# Nanobody mutations at the interface with a bacterial thioredoxin domain-containing protein

The target is a bacterial thioredoxin domain-containing protein.

Target sequence: MIDFSKNDNLNKIISDNDIAIIQYGSATCMPCHSIKNRITTWQEDHKDIPTYYISLEENMEIAAQRGILSAPTVEVYIEGRLSIQKSGYFSLDEILDKISAVSEQIK

Starting nanobody, numbered sequentially along the chain: QGQLVESGGGLVQPGGSLRLSCADAGDTFSDVSMAWYRQAPGKERELVARITWTGRTHYADFVKGRFTISRDNAKSTLYLQMNSLKPEDTAMYYCARIDITGGLIVYKYWGQGTRVTVSA

This is the structural model for those sequences.
């Protein structure tokens, strides 16, 4: 999983990839580290799917523009369109299983 | 859901070329991804090439630069330019509409297919 930096372009990441996973997190978000690690582990078998971690504290303009109000938030973009957005309490395994299924069906 | 109609198949010698077309009678062509699949006798249907609604292209490994997928949204038509054809390219070629909007449900809508035969 890549830590999003000021040299990255979120719109380009979304438009250049068939599937992209974006996690928003913060330093005060207790579950954010666990979610980041689980997505990183999952990506070892899905290397064609870029995954980015966006720190809310370091990217306040992006968070405001995208309407991100809380952490953790997990977004999935498919073919440049937002397909999943989950905040707070959610099943990460359900999200990742759905992404795996879509990835297999479009190959 | 409009019907997909493939054309342009036929008999060709090895090394020859064909251009497949797929007309989509529906009015949502520009909003969906399109693909060519193929199925040889006794084989499973397999992806040949995909082009997204934004124009990004993807090719199966066996294509190796020989085929080019394209779309013309004004004509609601998908194309496959096939060059350097080999006997192993002999198959029924299917146009597919791939719709993955609306909650991660993948719908594939198929045409009837067009036959490509590559033999001496």
């Amino acid at each position: 999983m890549i830590d999003f930096s000021k040299n990255d372009n979120l719109n380009k990441i979304i438009s250049d990839n068939d599937i992209a996973i974006i996690q928003y997190g913060s330093a005060t978000c207790m579950p954010c580290h666990s979610i980041k690690n689980r997505i990183t582990t999952w990506q070892e078998d899905h290397k064609d799917i870029p995954t980015y971690y966006i720190s809310l504290e370091e990217n306040m303009e992006i968070a405001a523009q995208r309407g991100i109000l809380s952490a953790p938030t997990v977004e999935v973009y498919i073919e440049g369109r937002l397909s999943i957005q989950k905040s707070g309490y959610f099943s990460l395994d359900e999200i990742l299983d759905k992404i795996s299924a879509v990835s297999e069906q479009i190959k | 859901q409009g019907q997909l109609v493939e054309s342009g198949g036929g008999l060709v010698q090895p090394g020859g070329s064909l251009r497949l077309s797929c007309a989509d009678a529906g009015d949502t062509f520009s909003d969906v991804s399109m693909a060519w699949y193929r199925q040889a006798p006794g084989k499973e249907r397999e992806l040949v090439a995909r082009i997204t609604w934004t124009g990004r292209t993807h090719y199966a490994d066996f294509v190796k630069g020989r085929f080019t997928i394209s779309r013309d949204n004004a004509k609601s038509t998908l194309y496959l330019q096939m060059n350097s054809l080999k006997p192993e390219d002999t198959a029924m070629y299917y146009c597919a509409r791939i719709d993955i909007t609306g909650g991660l449900i993948v719908y594939k809508y198929w045409g009837q297919g067009t036959r490509v035969t590559v033999s001496a």

All structures and outcomes described here are computational predictions, assessed at the interface, rather than measurements.

## CDR2 and the neighbouring loops

Trial 1 changes tryptophan 53 to arginine, arginine 56 to valine and histidine 58 to asparagine in the binder's CDR2. Trp53 contacts target Glu79 and Arg81, Arg56 contacts target Asp16 and Asn17 and forms a salt bridge with Asp18, and His58 hydrogen-bonds to that same aspartate. The modelled interface is essentially unchanged, so the starting design remains the running best. Arg53 and Asn58 preserve their predecessors' hydrogen bonds, while new packing against target Ile106 may offset the lost salt bridge.

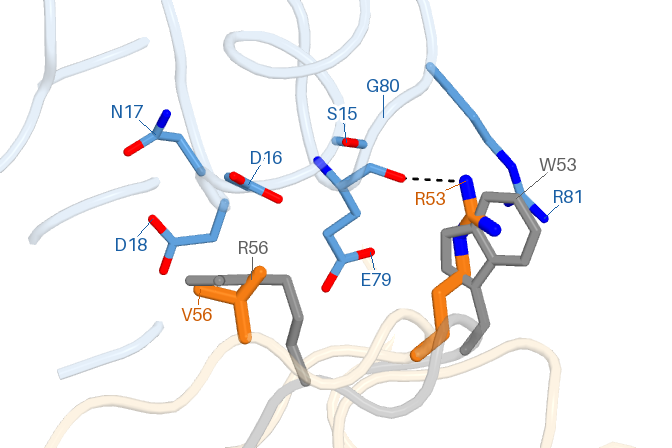
Arginine 56 to valine and tryptophan 53 to arginine near target Asp16, Asp18, Glu79 and Arg81, with old side chains gray, new ones orange and target residues blue. In every panel, a dashed line is a polar contact in that particular model; the discussion ignores those that don't recur across predictions.

Trial 2 mutates arginine 50 to tyrosine, tryptophan 53 to lysine and arginine 56 to threonine. Both arginines pair with target Asp18, and Arg50 also contacts target Ile106, hydrogen-bonding to its backbone. The modelled interface deteriorates sharply. The variant cannot be placed reliably, possibly because Asp18 loses both positive partners.

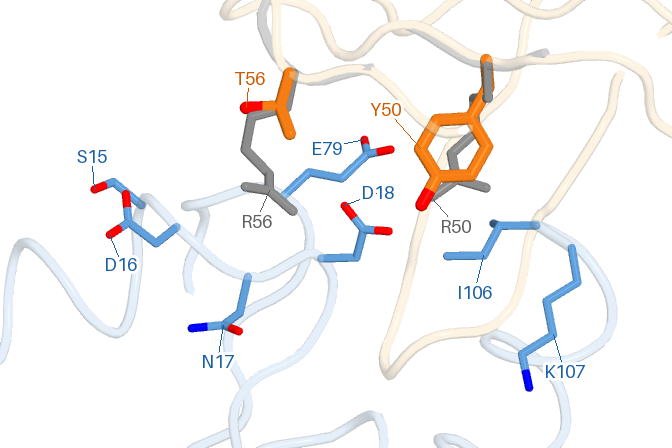
Arginine 50 to tyrosine and arginine 56 to threonine, overlaid on the earlier pose beside target Asp16, Asp18 and Ile106.

In trial 3, threonine 52 to serine accompanies arginine 56 to valine. Binder Thr52 rests against target Glu79, and Arg56 along target residues 16 to 18. The modelled interface holds level, and neither mutation is kept. Ser52 only grazes the target, while Val56 still meets target Asp16. The salt bridge from position 56 appears dispensable while Arg50 remains.

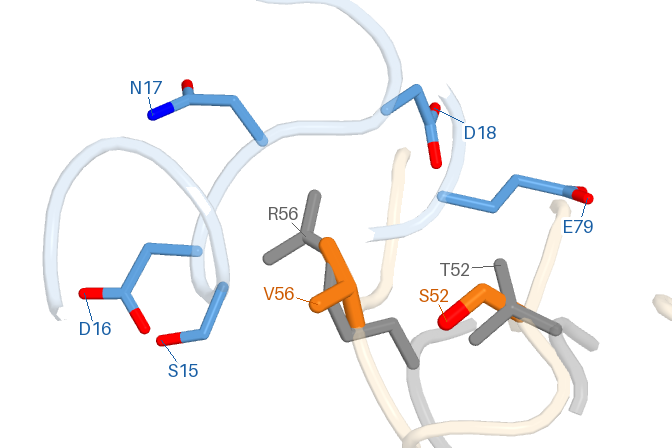
Arginine 56 to valine and threonine 52 to serine, with target Asp16, Asp18 and Glu79.

Trial 4 converts tryptophan 53 to aspartate and, in CDR3, isoleucine 100 to asparagine. The original side chains lie against target Arg81 and Ile78, respectively. A large deterioration of the modelled interface follows, with no dependable binding geometry. Although aspartate could in principle pair with Arg81, replacing two hydrophobic side chains with small polar ones may sacrifice too much packing.

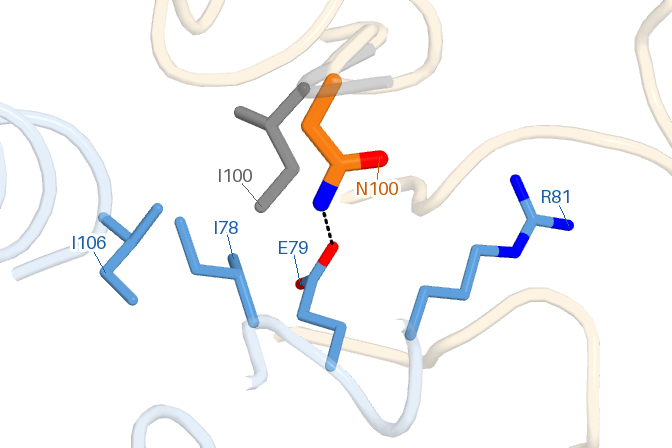
Isoleucine 100 to asparagine among target Ile78, Glu79, Arg81 and Ile106.

Trial 5 alters both salt-bridge partners of target Asp18, taking arginine 50 to phenylalanine and arginine 56 to lysine. The modelled interface deteriorates, and the binder's placement becomes uncertain. A positive charge at position 56 apparently cannot compensate for a ring at 50 that offers neither charge nor hydrogen bonds.

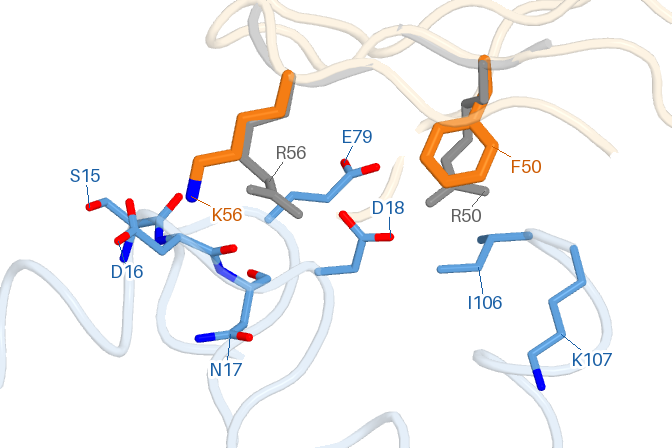
Arginine 50 to phenylalanine and arginine 56 to lysine, superimposed on the earlier pose near target Asp18 and Ile106.

Trial 6 combines tryptophan 53 to tyrosine, arginine 56 to histidine and valine 106 to tryptophan. The CDR2 pair contact target Arg81 and Asp18, among others, while Val106 in CDR3 sits against Val102 and Gln105 of a target helix. Here the modelled interface deteriorates severely. No trustworthy contacts emerge, though tryptophan may be too bulky to fit beside the helix.

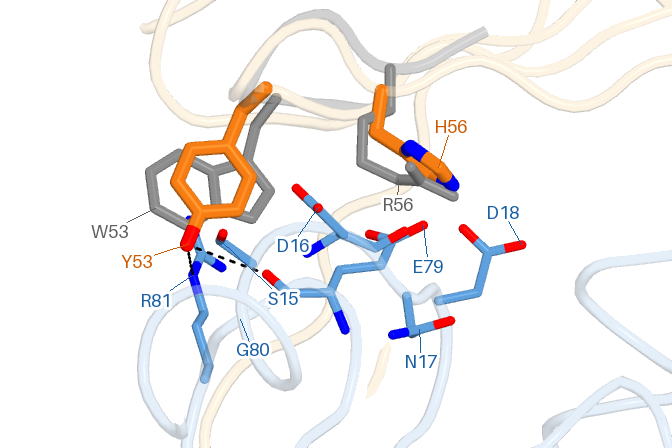
Arginine 56 to histidine and tryptophan 53 to tyrosine, with target Asp18, Glu79 and Arg81.

Trial 7 spans all three loops: aspartate 31 to leucine, threonine 52 to leucine and threonine 101 to leucine. Thr101 and the Asp31 backbone contact target Arg81, and Thr52 touches target Glu79. The modelled interface deteriorates. Leu31 and Leu52 retain the old contacts, but Leu101 disengages, and binder Ile100 and Leu104 both lose target Ile78. Disturbed CDR3 packing is a plausible cause.

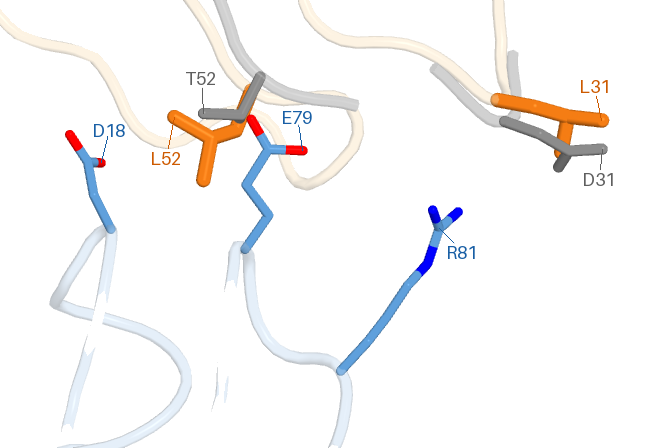
Threonine 52 to leucine and aspartate 31 to leucine beside target Asp18, Glu79 and Arg81.

Trial 8 changes threonine 52 to serine, arginine 56 to valine and glycine 102 to proline. The first two contact target Glu79 and residues 16 to 18, respectively, whereas Gly102 in CDR3 has no stable target partner. The modelled interface improves, and this variant becomes the running best. Binder Ile100 shifts from target Ile78 to Ile106, which binder Val106 also reaches. Only the proline separates this design from trial 3, so it accounts for the gain in this background. Having no steady contact itself, it may act by stiffening CDR3.

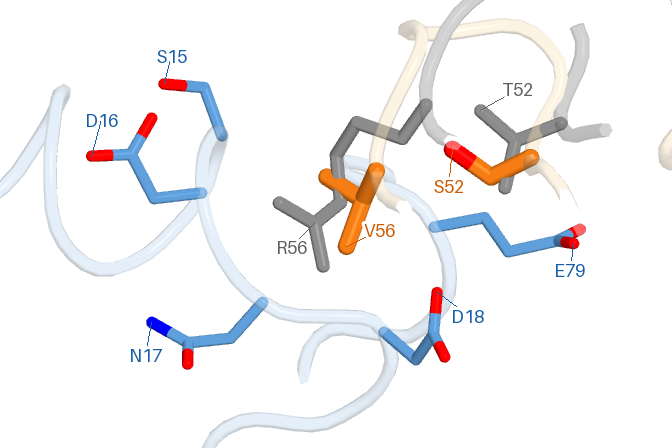
Arginine 56 to valine and threonine 52 to serine near target Asp16, Asn17 and Glu79.

## The acidic loops and the hydrophobic patch

Trial 9 takes arginine 50 to serine, threonine 54 to serine and valine 56 to threonine. Arg50 links target Asp18 and Ile106, Thr54 skims target Ser15 and Glu79, and Val56 leans on target Asp16 and Asn17. The modelled interface deteriorates greatly, leaving the binder's orientation unresolved. Serine is probably too short to reproduce the arginine's link.

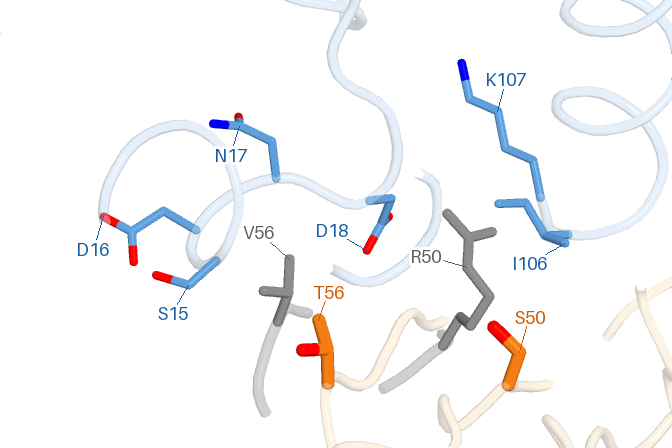
Arginine 50 to serine and valine 56 to threonine, with target Asp16, Asp18 and Ile106.

Trial 10 introduces two aromatic rings, serine 52 to tyrosine and leucine 104 to phenylalanine. Ser52 adjoins target Glu79, and Leu104 nestles among target Ile78, Ile84 and Lys98. The result is a steep deterioration of the modelled interface. Either ring could crowd its site, but the predicted arrangement is too uncertain to tell.

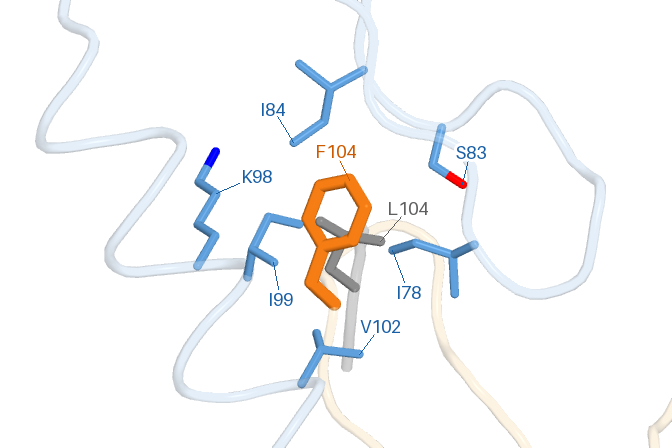
Leucine 104 to phenylalanine among target Ile78, Ile84, Lys98 and Val102.

Trial 11 mutates valine 32 to asparagine, tryptophan 53 to arginine and aspartate 99 to valine. Of these, only Trp53 consistently touches the target, at Glu79 and Arg81. The modelled interface improves, and all three mutations enter the running best. Arg53 keeps the packing and the hydrogen bond to the Glu79 backbone, despite the like charge of Arg81. Binder Asp31 gains a salt bridge to Arg81, while binder Tyr37 and Thr54 hydrogen-bond to the backbones of target Lys107 and Ser15, respectively. These indirect gains may explain the result, but no single mutation can be credited.

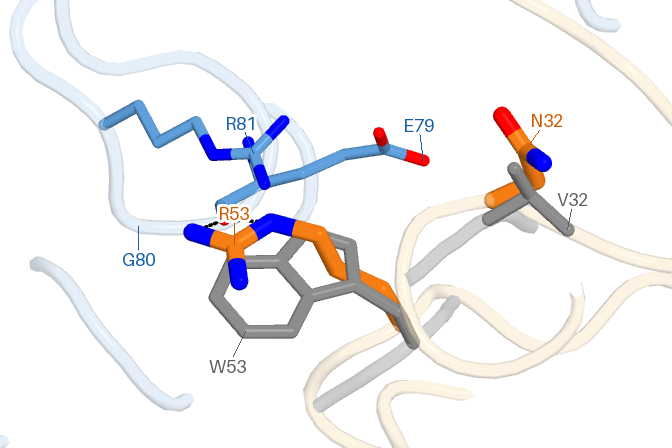
Tryptophan 53 to arginine and valine 32 to asparagine near target Glu79, Gly80 and Arg81.

In trial 12, the mutations are arginine 50 to lysine, serine 52 to aspartate and arginine 53 to leucine. Arg50 pairs with target Asp18, Arg53 bonds to the target Glu79 backbone, and Ser52 lightly brushes both acidic residues. The modelled interface deteriorates sharply. Lys50 preserves the polar contacts but not the packing against target Ile106, and Leu53 scarcely reaches the target. Asp52 sits close to Asp18, where charge repulsion probably adds to the cost.

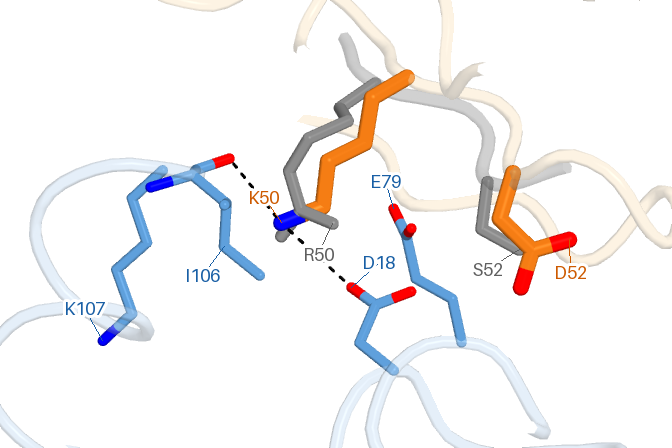
Arginine 50 to lysine and serine 52 to aspartate, with target Asp18, Glu79 and Ile106.

Trial 13 pairs arginine 50 to tyrosine with threonine 54 to histidine, altering the partners of target Asp18 and the Ser15 backbone. The modelled interface deteriorates. Tyr50 hydrogen-bonds to Asp18 and still touches target Ile106, while His54 rests on target Asp16. These contacts seem a poor exchange for a salt bridge and the backbone hydrogen bonds, particularly as binder Asp31 also loses its salt bridge.

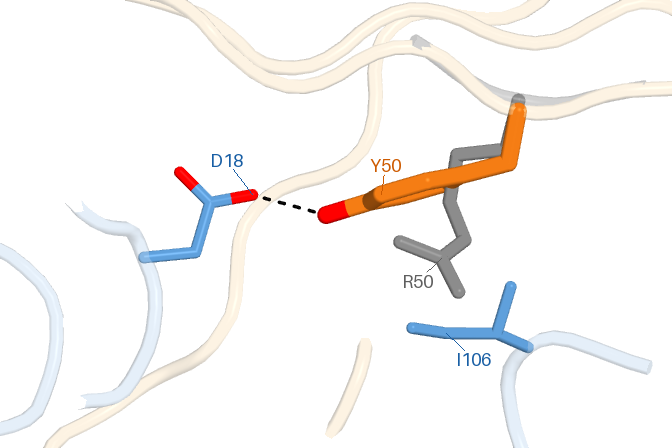
Arginine 50 to tyrosine beside target Asp18 and Ile106, with the old binder overlaid on the new pose.

Trial 14 changes serine 33 to glutamine, arginine 53 to leucine and threonine 54 to methionine. Ser33 in CDR1 and Arg53 both hydrogen-bond to target Glu79, and Thr54 to target Ser15. With these mutations the modelled interface deteriorates. Gln33 makes only glancing contact, while Leu53 and Met54 lie against Glu79 without bonding to it. Nonpolar packing appears not to replace hydrogen bonds on this polar surface.

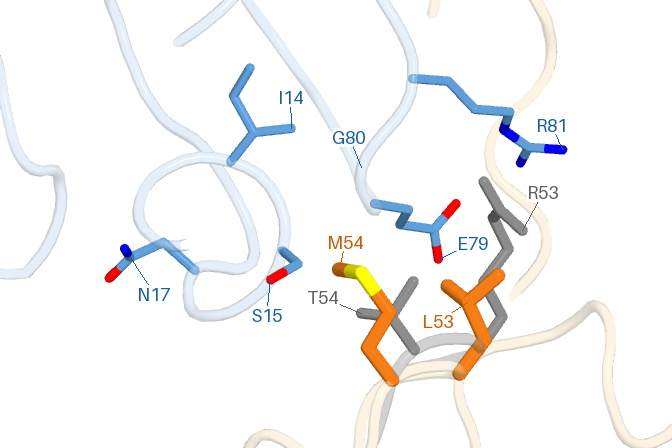
Arginine 53 to leucine and threonine 54 to methionine near target Ser15, Glu79 and Gly80.

## CDR3 and the target's C-terminal helix

Trial 15 converts threonine 54 to lysine and valine 106 to serine. Thr54 bonds to the target Ser15 backbone, and Val106 covers target Val102, Gln105 and Ile106. The modelled interface deteriorates heavily, and no reliable pose is found. A small polar serine would probably cover the helix poorly, although the lysine may also contribute.

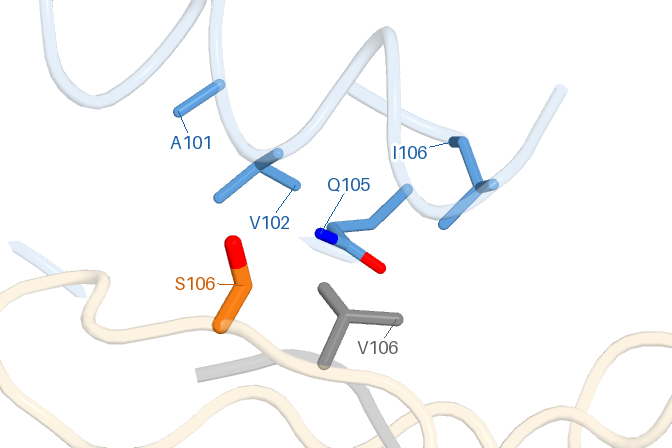
Valine 106 to serine beside target Val102, Gln105 and Ile106.

Trial 16 takes isoleucine 100 to glutamine and leucine 104 to valine. Ile100 meets target Ile106, while Leu104 reaches target Ile78, Ile84 and Lys98. The modelled interface suffers a large deterioration, and the complex is too poorly defined to assign contacts. Added polarity at one site and shorter reach at the other could both erode hydrophobic packing.

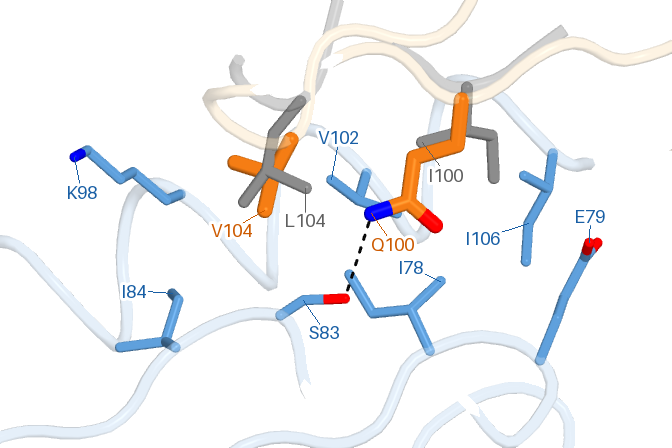
Leucine 104 to valine and isoleucine 100 to glutamine, with target Ile78, Ile84, Lys98 and Ile106.

## The surroundings of target Asp18

Trial 17 mutates arginine 50 to histidine and threonine 54 to lysine. Arg50 holds target Asp18 and Ile106, and Thr54 the target Ser15 backbone. The modelled interface deteriorates. His50 hydrogen-bonds to Asp18 but misses Ile106, Lys54 lies against target Asp16, and binder Ser33 loses its bond to target Glu79. New backbone hydrogen bonds form elsewhere, yet they seem insufficient to compensate for a shorter, largely neutral residue at 50.

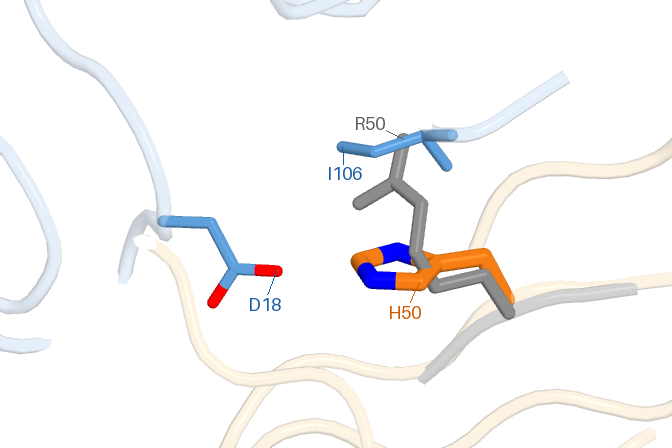
Arginine 50 to histidine near target Asp18 and Ile106, with the old binder superimposed on the new pose.

Trial 18 combines serine 52 to lysine with threonine 54 to valine. Ser52 makes marginal contact with target Asp18 and Glu79, and Thr54 bonds to target Ser15. The modelled interface deteriorates severely. Lys52 touches target Asn17 and Asp18 without forming a salt bridge, and Val54 loses the hydrogen bond. Crowding at 52 and the missing hydroxyl at 54 are both plausible causes.

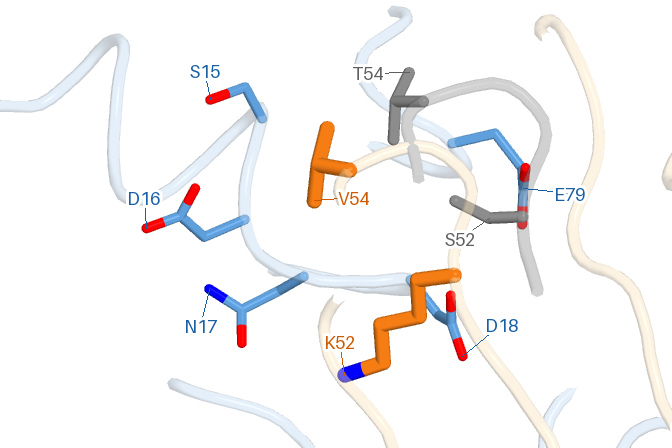
Serine 52 to lysine and threonine 54 to valine, with target Ser15, Asn17 and Asp18.

Trial 19 changes methionine 34 to isoleucine in CDR1 and histidine 58 to asparagine in CDR2. Neither residue has a persistent target contact in the running best. The modelled interface improves, and both mutations are kept. Asn58 hydrogen-bonds to target Asp18, although binder Tyr37 loses its bond to target Lys107. The restored Asp18 contact may explain the gain, but Asn58 was also part of the neutral trial 1, and Ile34 could help indirectly.

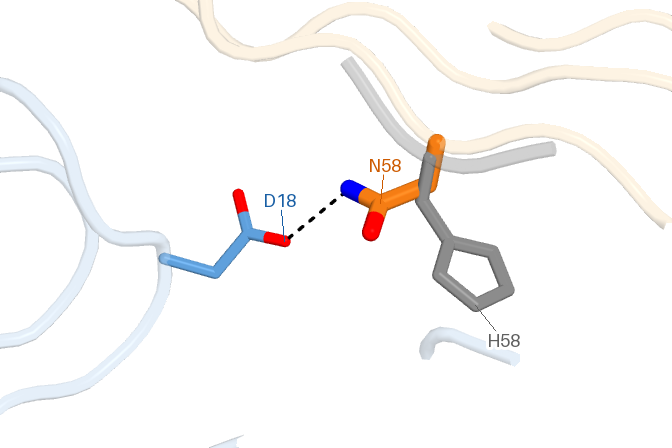
Histidine 58 to asparagine beside target Asp18.

## The whole interface

The best design overall comes from trial 19: QGQLVESGGGLVQPGGSLRLSCADAGDTFSDNSIAWYRQAPGKERELVARISRTGVTNYADFVKGRFTISRDNAKSTLYLQMNSLKPEDTAMYYCARIVITPGLIVYKYWGQGTRVTVSA

It carries the mutations of trials 8, 11 and 19. Its modelled interface improves greatly on the starting design's and is predicted with moderate confidence.

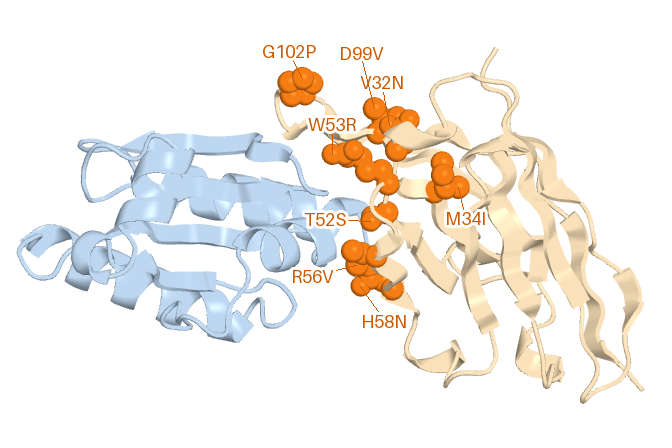
The final complex, with the target pale blue, the binder pale orange and side chains that differ from the start as orange spheres.

Against the target's acidic loops, the predictions favor a well-placed positive charge surrounded by hydrogen-bonding residues. Binder Arg50 links target Asp18 to Ile106, and every variant replacing it fares worse, even with lysine. Asn58 also bonds to Asp18, Ser33 to target Glu79 and Thr54 to the target Ser15 backbone. Position 52 suits a small neutral serine or threonine, 53 accepts arginine or tryptophan, and valine suffices at 56.

Against the target's helix and adjacent strands, the predictions favor aliphatic side chains of the original sizes at binder Ile100, Leu104 and Val106, supported by Pro102 within the loop. Binder Leu47 and Lys108 retain their contacts with target Lys107 and Gln105.

The predictions disfavor bulk or charge at binder position 52, replacement of Thr54, leucine at 53, and polar or differently sized residues at the hydrophobic CDR3 contacts. Because the mutations come in groups, most of these preferences are inferences from combinations.